Editing a nanobody against PTS sugar transporter subunit IIA

A methionine sits in a loop on the PTS sugar transporter subunit IIA of Corynebacterium, just past a short, largely hydrophobic helix. Together with a neighbouring sheet, this patch forms the site for a designed nanobody. All structures and binding effects described here are computed, not measured.

Target sequence: MIIHAPLSGTVTPLAQVPDPVFSAGMVGDGMAVTPPDDAETLHVVAPVSGRLVQVMPHAFAILTPEGPGILVHVGLDTVELEGRGFATHKAKGDQVAAGEEVITVTAGVVREAELSLVCPVVVMDAAGTAIARRADADAAIDSGELLFELS

Starting nanobody: QVQLQESGGGLVQAGDSLRLSCAASGRTSGNLLFGWFRQAPGKEREFVAASNGVPRYADSVKGRFTISRNNAKNTVYLQMNSLKPEDTAVYYCVAAETFTTDDGRPIYSYSYWGQGTQVTVSS

The two are predicted to dock like this:
Amino acid sequence: MIIHAPLSGTVTPLAQVPDPVFSAGMVGDGMAVTPPDDAETLHVVAPVSGRLVQVMPHAFAILTPEGPGILVHVGLDTVELEGRGFATHKAKGDQVAAGEEVITVTAGVVREAELSLVCPVVVMDAAGTAIARRADADAAIDSGELLFELS
Amino acid sequence: QVQLQESGGGLVQAGDSLRLSCAASGRTSGNLLFGWFRQAPGKEREFVAASNGVPRYADSVKGRFTISRNNAKNTVYLQMNSLKPEDTAVYYCVAAETFTTDDGRPIYSYSYWGQGTQVTVSS
Repeated sequence: MIIHAPLSGTVTPLAQVPDPVFSAGMVGDGMAVTPPDDAETLHVVAPVSGRLVQVMPHAFAILTPEGPGILVHVGLDTVELEGRGFATHKAKGDQVAAGEEVITVTAGVVREAELSLVCPVVVMDAAGTAIARRADADAAIDSGELLFELS
Repeated sequence: QVQLQESGGGLVQAGDSLRLSCAASGRTSGNLLFGWFRQAPGKEREFVAASNGVPRYADSVKGRFTISRNNAKNTVYLQMNSLKPEDTAVYYCVAAETFTTDDGRPIYSYSYWGQGTQVTVSS
């Protein structure tokens, strides 16, 4: 099962995400995408098809038909903004196809708060679903390209 | 707001055991997922253990350390056996506040950190 990049930017290994909870894999294994420094608007799309089991301004989770759940977290510590700079286009319970926009971010709001825009994409599967392939670290990636593949 | 209180640190000899405790208090709108990190002098903070449904350990502590939890007391423990001088560090408890999906999976929202407890292992 292919997990697609939910936004364009630079591939960031999870271990290099500047948040110990993510970088230690405490939430789950995965990869991240760092948007360009000069991006004004981020269009964060579903990385996989499935049912949205949670949507928050700064994060969403998709339950896939195959069983694994996928969390997309938009920026780090961005819960502190209480939705400022974020617009949601989907709701909890919605079915989505890969590539459908879920969240739009006004990047300047996040940067003015001095928060990171790195976006972790993690597998919420405590049973240890393995990652078979990963996009190359530091490579440029477009929205919808392979970020990682589950076994 | 959640407050974390670590205890159980101290000075021990190589080969000894210690048990660290971390009690969580305060209000939360979600569940807490606990972990332990440590920081030796002059080094960056490193992961030690967490329980995200299944216990997970850093390679350097596997087979020697055990994370466990008492849900009724909202307390997590780190049992540290066969201690080595290289285990000398300040040990930090972390609690990740999560919300549960329909299928029981956590969605991470915020983390809380304790003040740390010193563990010193002399040879």

Residues are numbered sequentially along each chain, not by an antibody scheme. At the start, binder L33, A50 and V94 surround that methionine, target M26, while the CDR3 loop reaches across the sheet. Each variant is made from the current lead, the best design so far, and its edits carry forward only if it takes over that role.

The R105Y and Y108S variant is predicted to bind less avidly than the starting design. Binder Y108 lies against target V21, F22 and V27, whereas the small, polar serine reaches only V27. Binder Y105 gains packing on target P68 and G69 but drops a hydrogen bond to the M124 backbone. Uncovering the hydrophobic helix is a plausible cost.

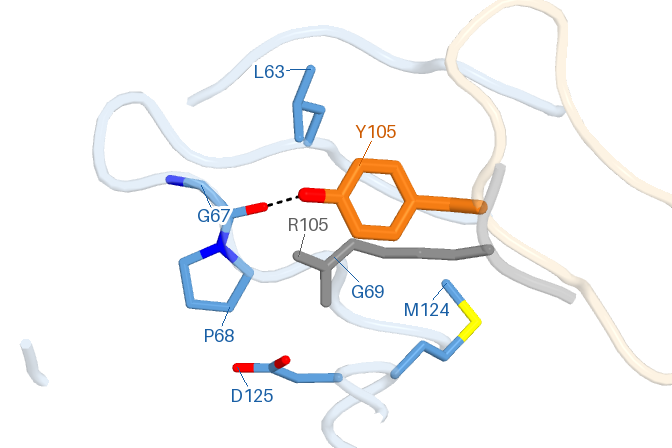
R105Y, with the old side chain gray, the new one orange, and target residues including L63, G67 and M124 blue. In every panel, a dashed line is a polar contact in that particular model; the discussion ignores those that don't recur across predictions.

The pair G53L and D102E is expected to underperform the current lead. Binder position 53 only grazes target A126 before and after, and E102 adds a faint touch on target V53 to the one on K92. These marginal contacts do not explain the decline.

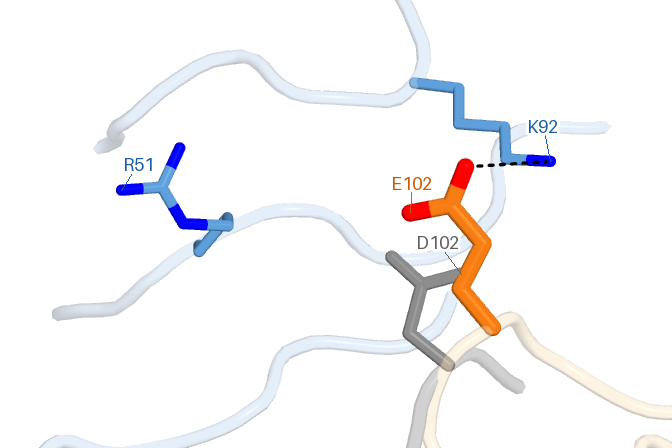
D102E beside target R51 and K92.

N52L with Y108I is predicted to make a far looser binder. Originally, binder N52 hydrogen-bonds to the backbone of target V27, and binder Y108 covers target V21, F22 and V27. The variant cannot be placed reliably, so its contacts are unknown, although a leucine side chain cannot form that hydrogen bond.

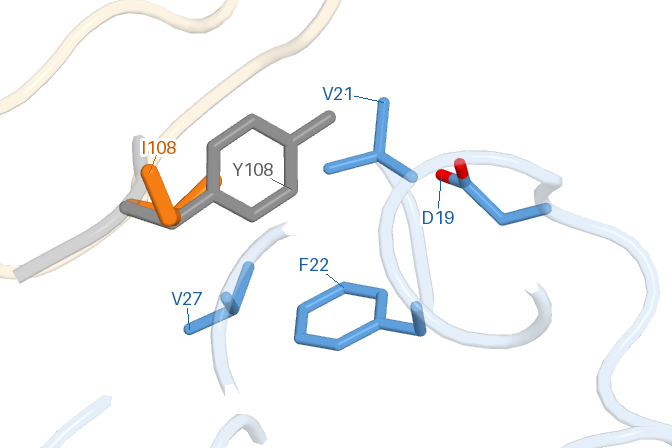
Y108I beside target V21, F22 and V27.

The I107V and Y110R variant is predicted to bind more avidly, and it becomes the current lead. The shorter valine keeps target Q54 and A61 and adds M124, while the arginine keeps target V79 and leaves E80. Binder Y108 also trades target V21 for H73, suggesting that the loop settles differently. Either edit could be responsible.

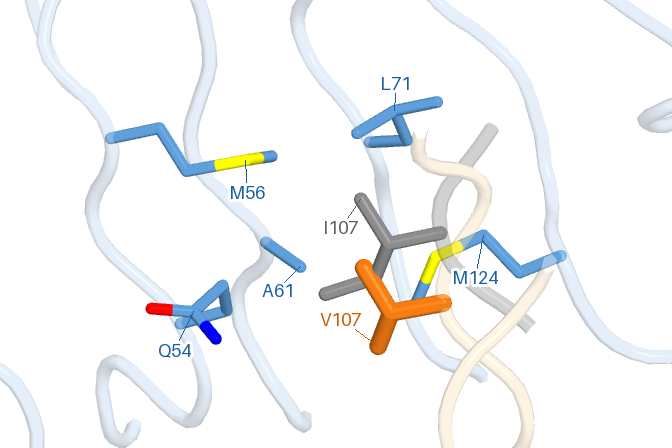
I107V among target Q54, A61 and M124.

The set R56H, F99Y and R110K is computed to underperform the current lead. Binder R56 hydrogen-bonds to the backbone of target A24 and G25, but histidine retains only the A24 bond. Binder Y99 and K110 make no lasting target contact, giving up Q54 and V79. Several small losses may add up.

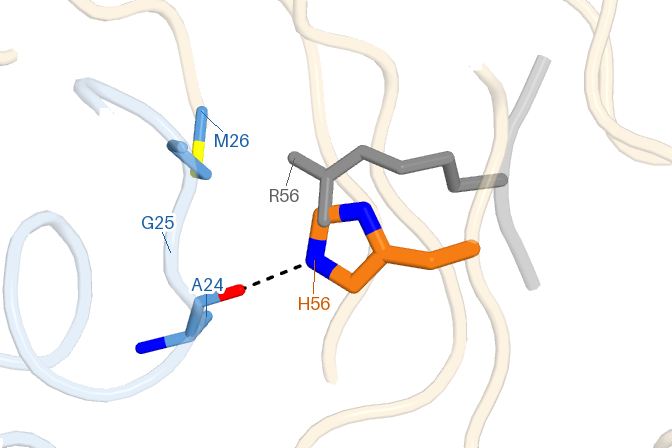
R56H beside target A24, G25 and M26.

R56D with R110P is expected to loosen binding greatly. No dependable model of the complex emerges. The arginines had engaged the target's A24 and G25 backbone and V79. Aspartate cannot donate the same hydrogen bonds, and proline may distort CDR3 by restricting its backbone.

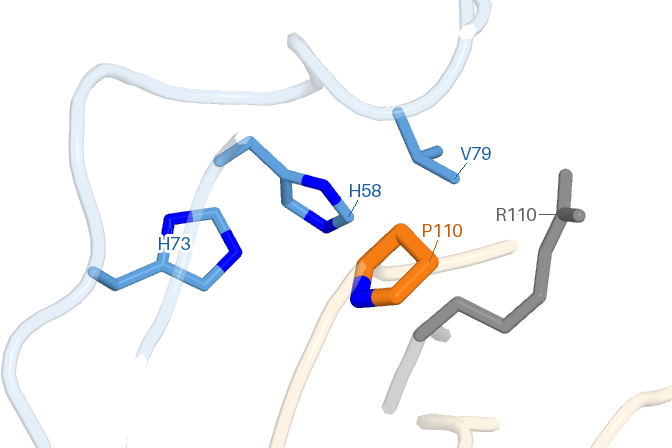
R110P near target H58, H73 and V79.

The G35F, R56W and V107T variant is predicted to bind far less avidly than the current lead. Its placement is uncertain, leaving only the old contacts as a guide. Binder G35 lies just within reach of target M26, where a ring may not fit, and threonine brings a hydroxyl to where valine meets target Q54, A61 and M124.

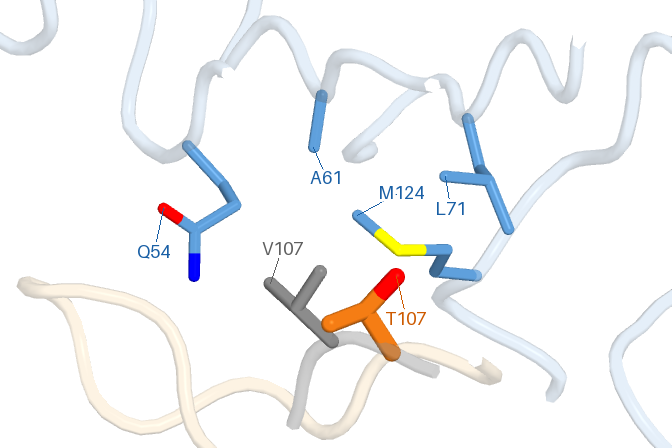
V107T among target Q54, A61, L71 and M124.

Together, R56M, F99L and S111D are computed to match the current lead, which stays. Methionine forfeits the hydrogen bonds to target A24 and G25, and leucine loses a faint touch on target Q54. Binder D111 packs against target V21 but approaches the like charges of target D19 and D77. Either gains offset losses, or those hydrogen bonds contribute little.

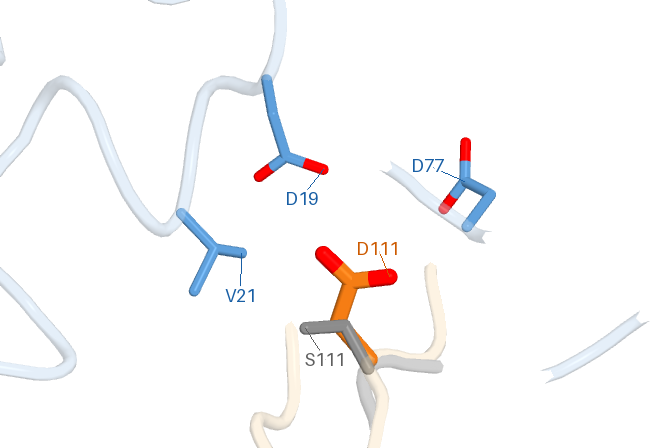
S111D near target D19, V21 and D77.

D103E with R105L is predicted to make a tighter binder, and both edits carry forward. Binder D103 hardly reaches target L63, but glutamate, one carbon longer, lies against target R51, V53 and L63 and forms a salt bridge with R51. Binder L105 gives up arginine's hydrogen bond to target G67 and salt bridge with D125, resting instead on L63 and M124. A well-placed charge beside nonpolar packing appears to suit this sheet.

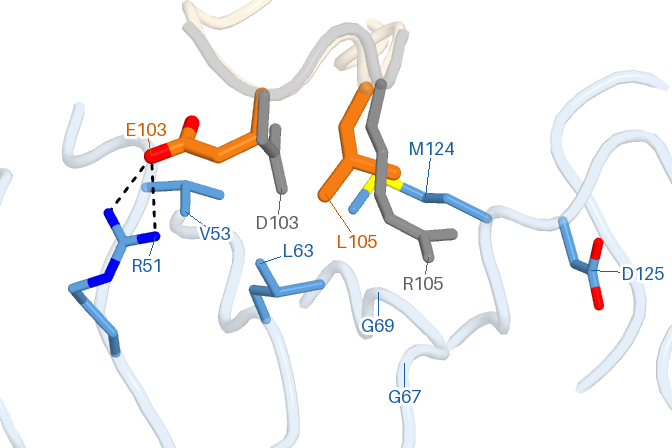
R105L and D103E with target R51, V53, L63 and M124.

The T28S and D102E variant is expected to bind about as well as the current lead and is not kept. Binder position 28 has no stable target contact in either form, and E102 loses only a glancing contact with target K92. Both positions seem peripheral.

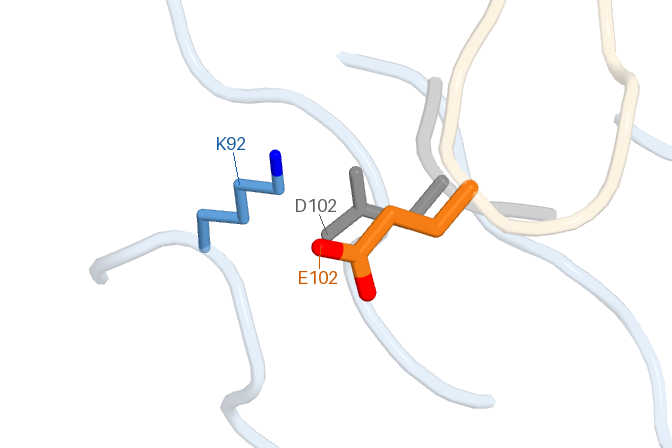
D102E near target K92.

The pair V107A and S109G is predicted to underperform the current lead by a wide margin. Alanine still meets target Q54, while glycine loses light contacts with target H58, H73 and V79. These changes look small for such a drop, so reduced bulk and a floppier loop may contribute.

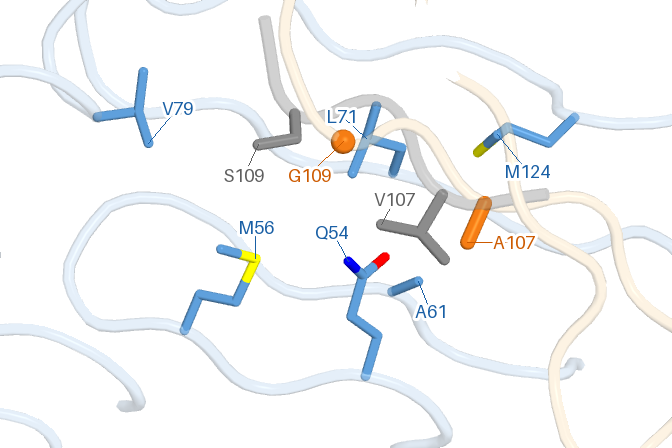
V107A and S109G with target Q54, M56, A61 and V79.

L33I, A96V and S109L are predicted to make a far tighter binder, the new current lead. Binder V96 packs against target V21, which alanine only brushes. Binder I33 eases away from target M26, and binder L109 lightly touches target M56 and V79. Better filling beside the helix is a reasonable inference, but no variant isolates A96V.

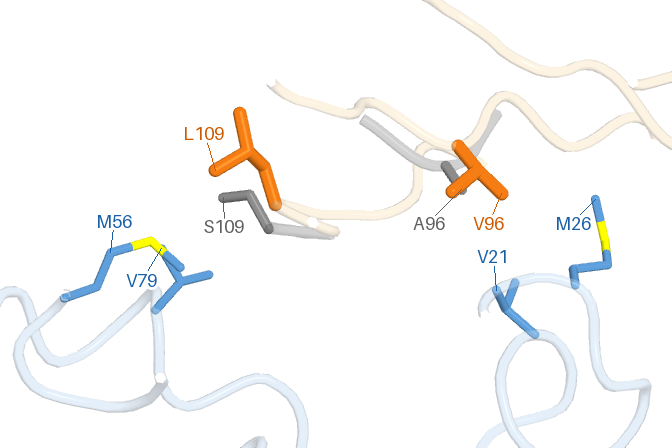
A96V and S109L with target V21, M26, M56 and V79.

The R56W and Y108R variant is computed to bind far less avidly than the current lead. Tryptophan keeps the hydrogen bond to target A24 and reaches M26, which binder F37 no longer contacts. Binder R108 retains target F22 and V27, loses H73, and forms salt bridges with D19 and D77. New charge pairs apparently do not make up for the altered aromatic packing.

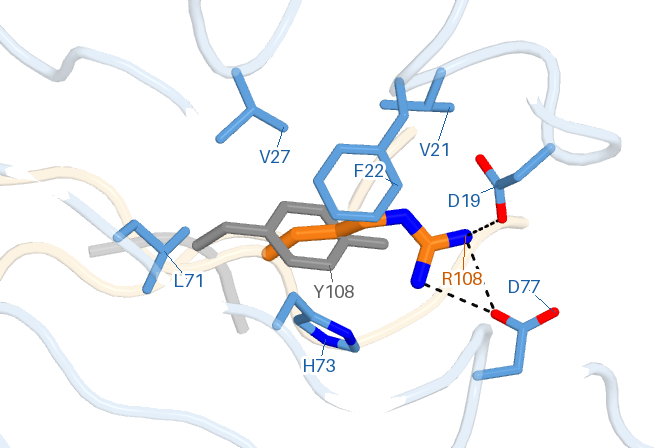
Y108R among target D19, F22, V27, H73 and D77.

The set G35V, V94M and F99H is expected to underperform the current lead. Binder V35 and F47 now meet target M26, while binder F37 loses it. Binder position 94 shifts from target M26 to V21, and binder V96 loses its hold there. Histidine, like phenylalanine, merely skims target Q54. The added bulk seems to displace existing packing.

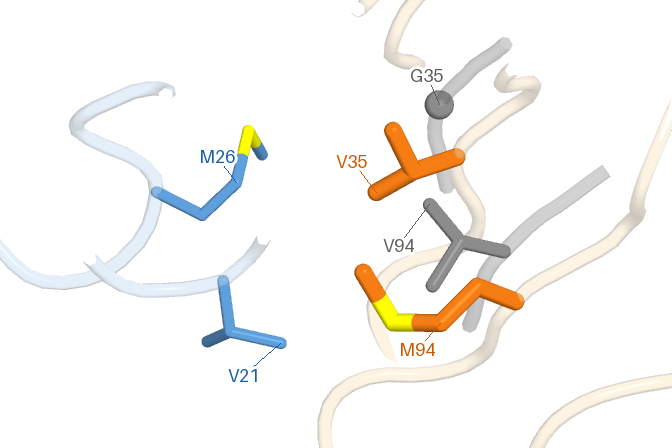
V94M and G35V beside target V21 and M26.

A50F with E103L is predicted to make a looser binder than the current lead. Phenylalanine contacts target M26, as alanine already does. Leucine keeps target L63 but loses V53 and the salt bridge with R51. This supports a role for glutamate's charge, though crowding by the new ring cannot be excluded.

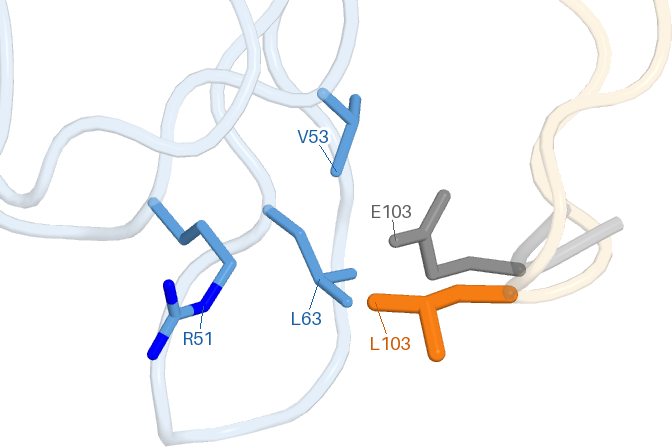
E103L beside target R51, V53 and L63.

The R56S, Y108I and R110V variant is expected to bind far less avidly than the current lead. Serine loses the hydrogen bond to target A24, and isoleucine holds target V27 without reaching F22 or H73. Valine, like arginine, only grazes target V79. Losing the tyrosine ring is again a plausible cause.

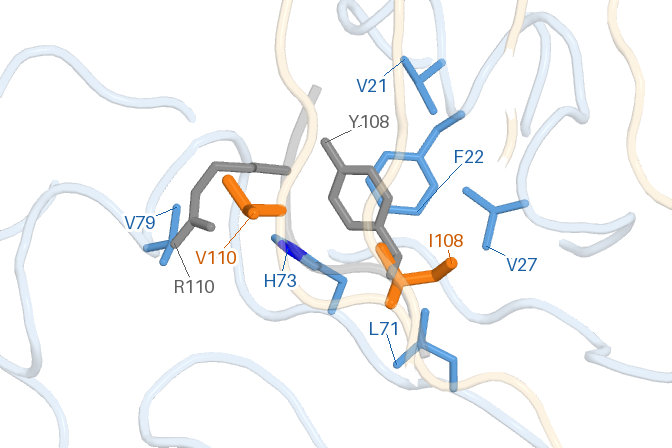
Y108I and R110V with target F22, V27, H73 and V79.

Together, L105G and V107N are computed to fall far short of the current lead. Binder L105 covers target L63, G69 and M124, whereas glycine scarcely reaches L63. Asparagine still meets target Q54 but places a polar amide in largely nonpolar surroundings. Both edits probably weaken hydrophobic cover of the sheet.

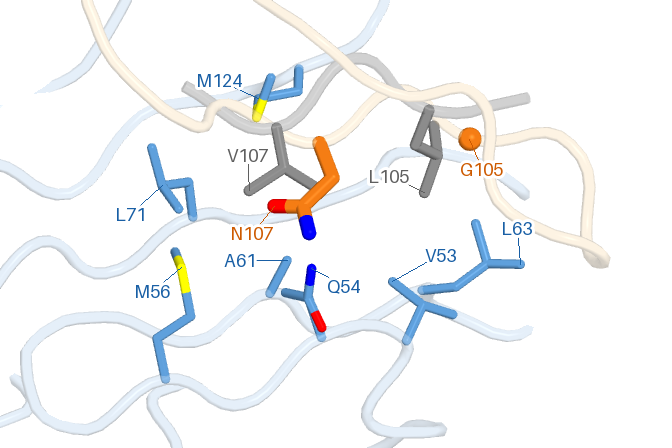
V107N and L105G with target Q54, A61, L63 and M124.

G35Y with L109G is predicted to make a far looser binder than the current lead. The complex cannot be modelled with confidence. As with other enlargements of binder G35, crowding near target M26 is possible, and glycine removes the side chain that brushed target M56 and V79.

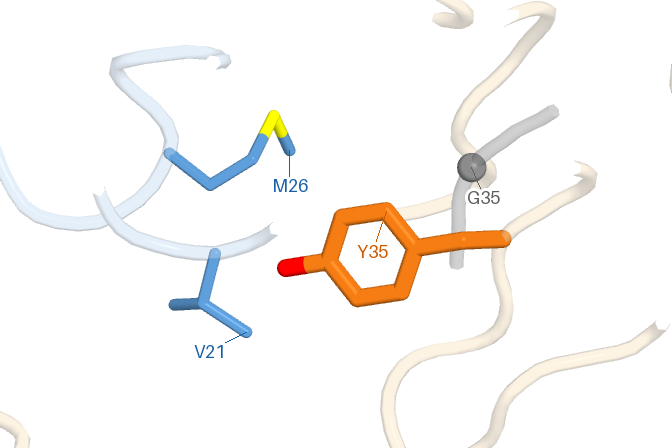
G35Y near target V21 and M26.

The best design overall carries L33I, A96V, D103E, R105L, I107V, S109L and Y110R. It is predicted to bind far better than the starting nanobody, and its interface is modelled with confidence.

Final sequence: QVQLQESGGGLVQAGDSLRLSCAASGRTSGNLIFGWFRQAPGKEREFVAASNGVPRYADSVKGRFTISRNNAKNTVYLQMNSLKPEDTAVYYCVAVETFTTDEGLPVYLRSYWGQGTQVTVSS

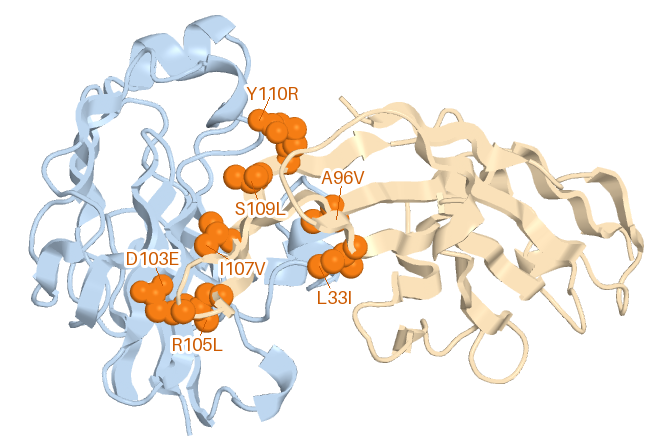
The final complex, with the target pale blue, the binder pale orange, and side chains that differ from the start as orange spheres.

Around the target's P20, V21, A24 and M26, the predictions favor a close hydrophobic fit, supplied by the binder's aromatic F37, F47 and W113 and compact A50, V94 and V96. They favor tyrosine at binder position 108, spanning target F22, V27 and H73. On the sheet, they favor binder E103 to reach target R51, binder L105 over target L63 and M124, and binder V107 against target Q54. Binder R56 hydrogen-bonds to the target's A24 backbone, although one variant does about as well without it.

The predictions disfavor enlarging binder G35, replacing Y108, making position 107 tiny or polar, and putting glycine at 105 or 109 or proline at 110. Because every variant combines edits, these preferences are inferences. Overall, the favored designs fill small gaps and add charge pairs while keeping the hydrophobic surface covered.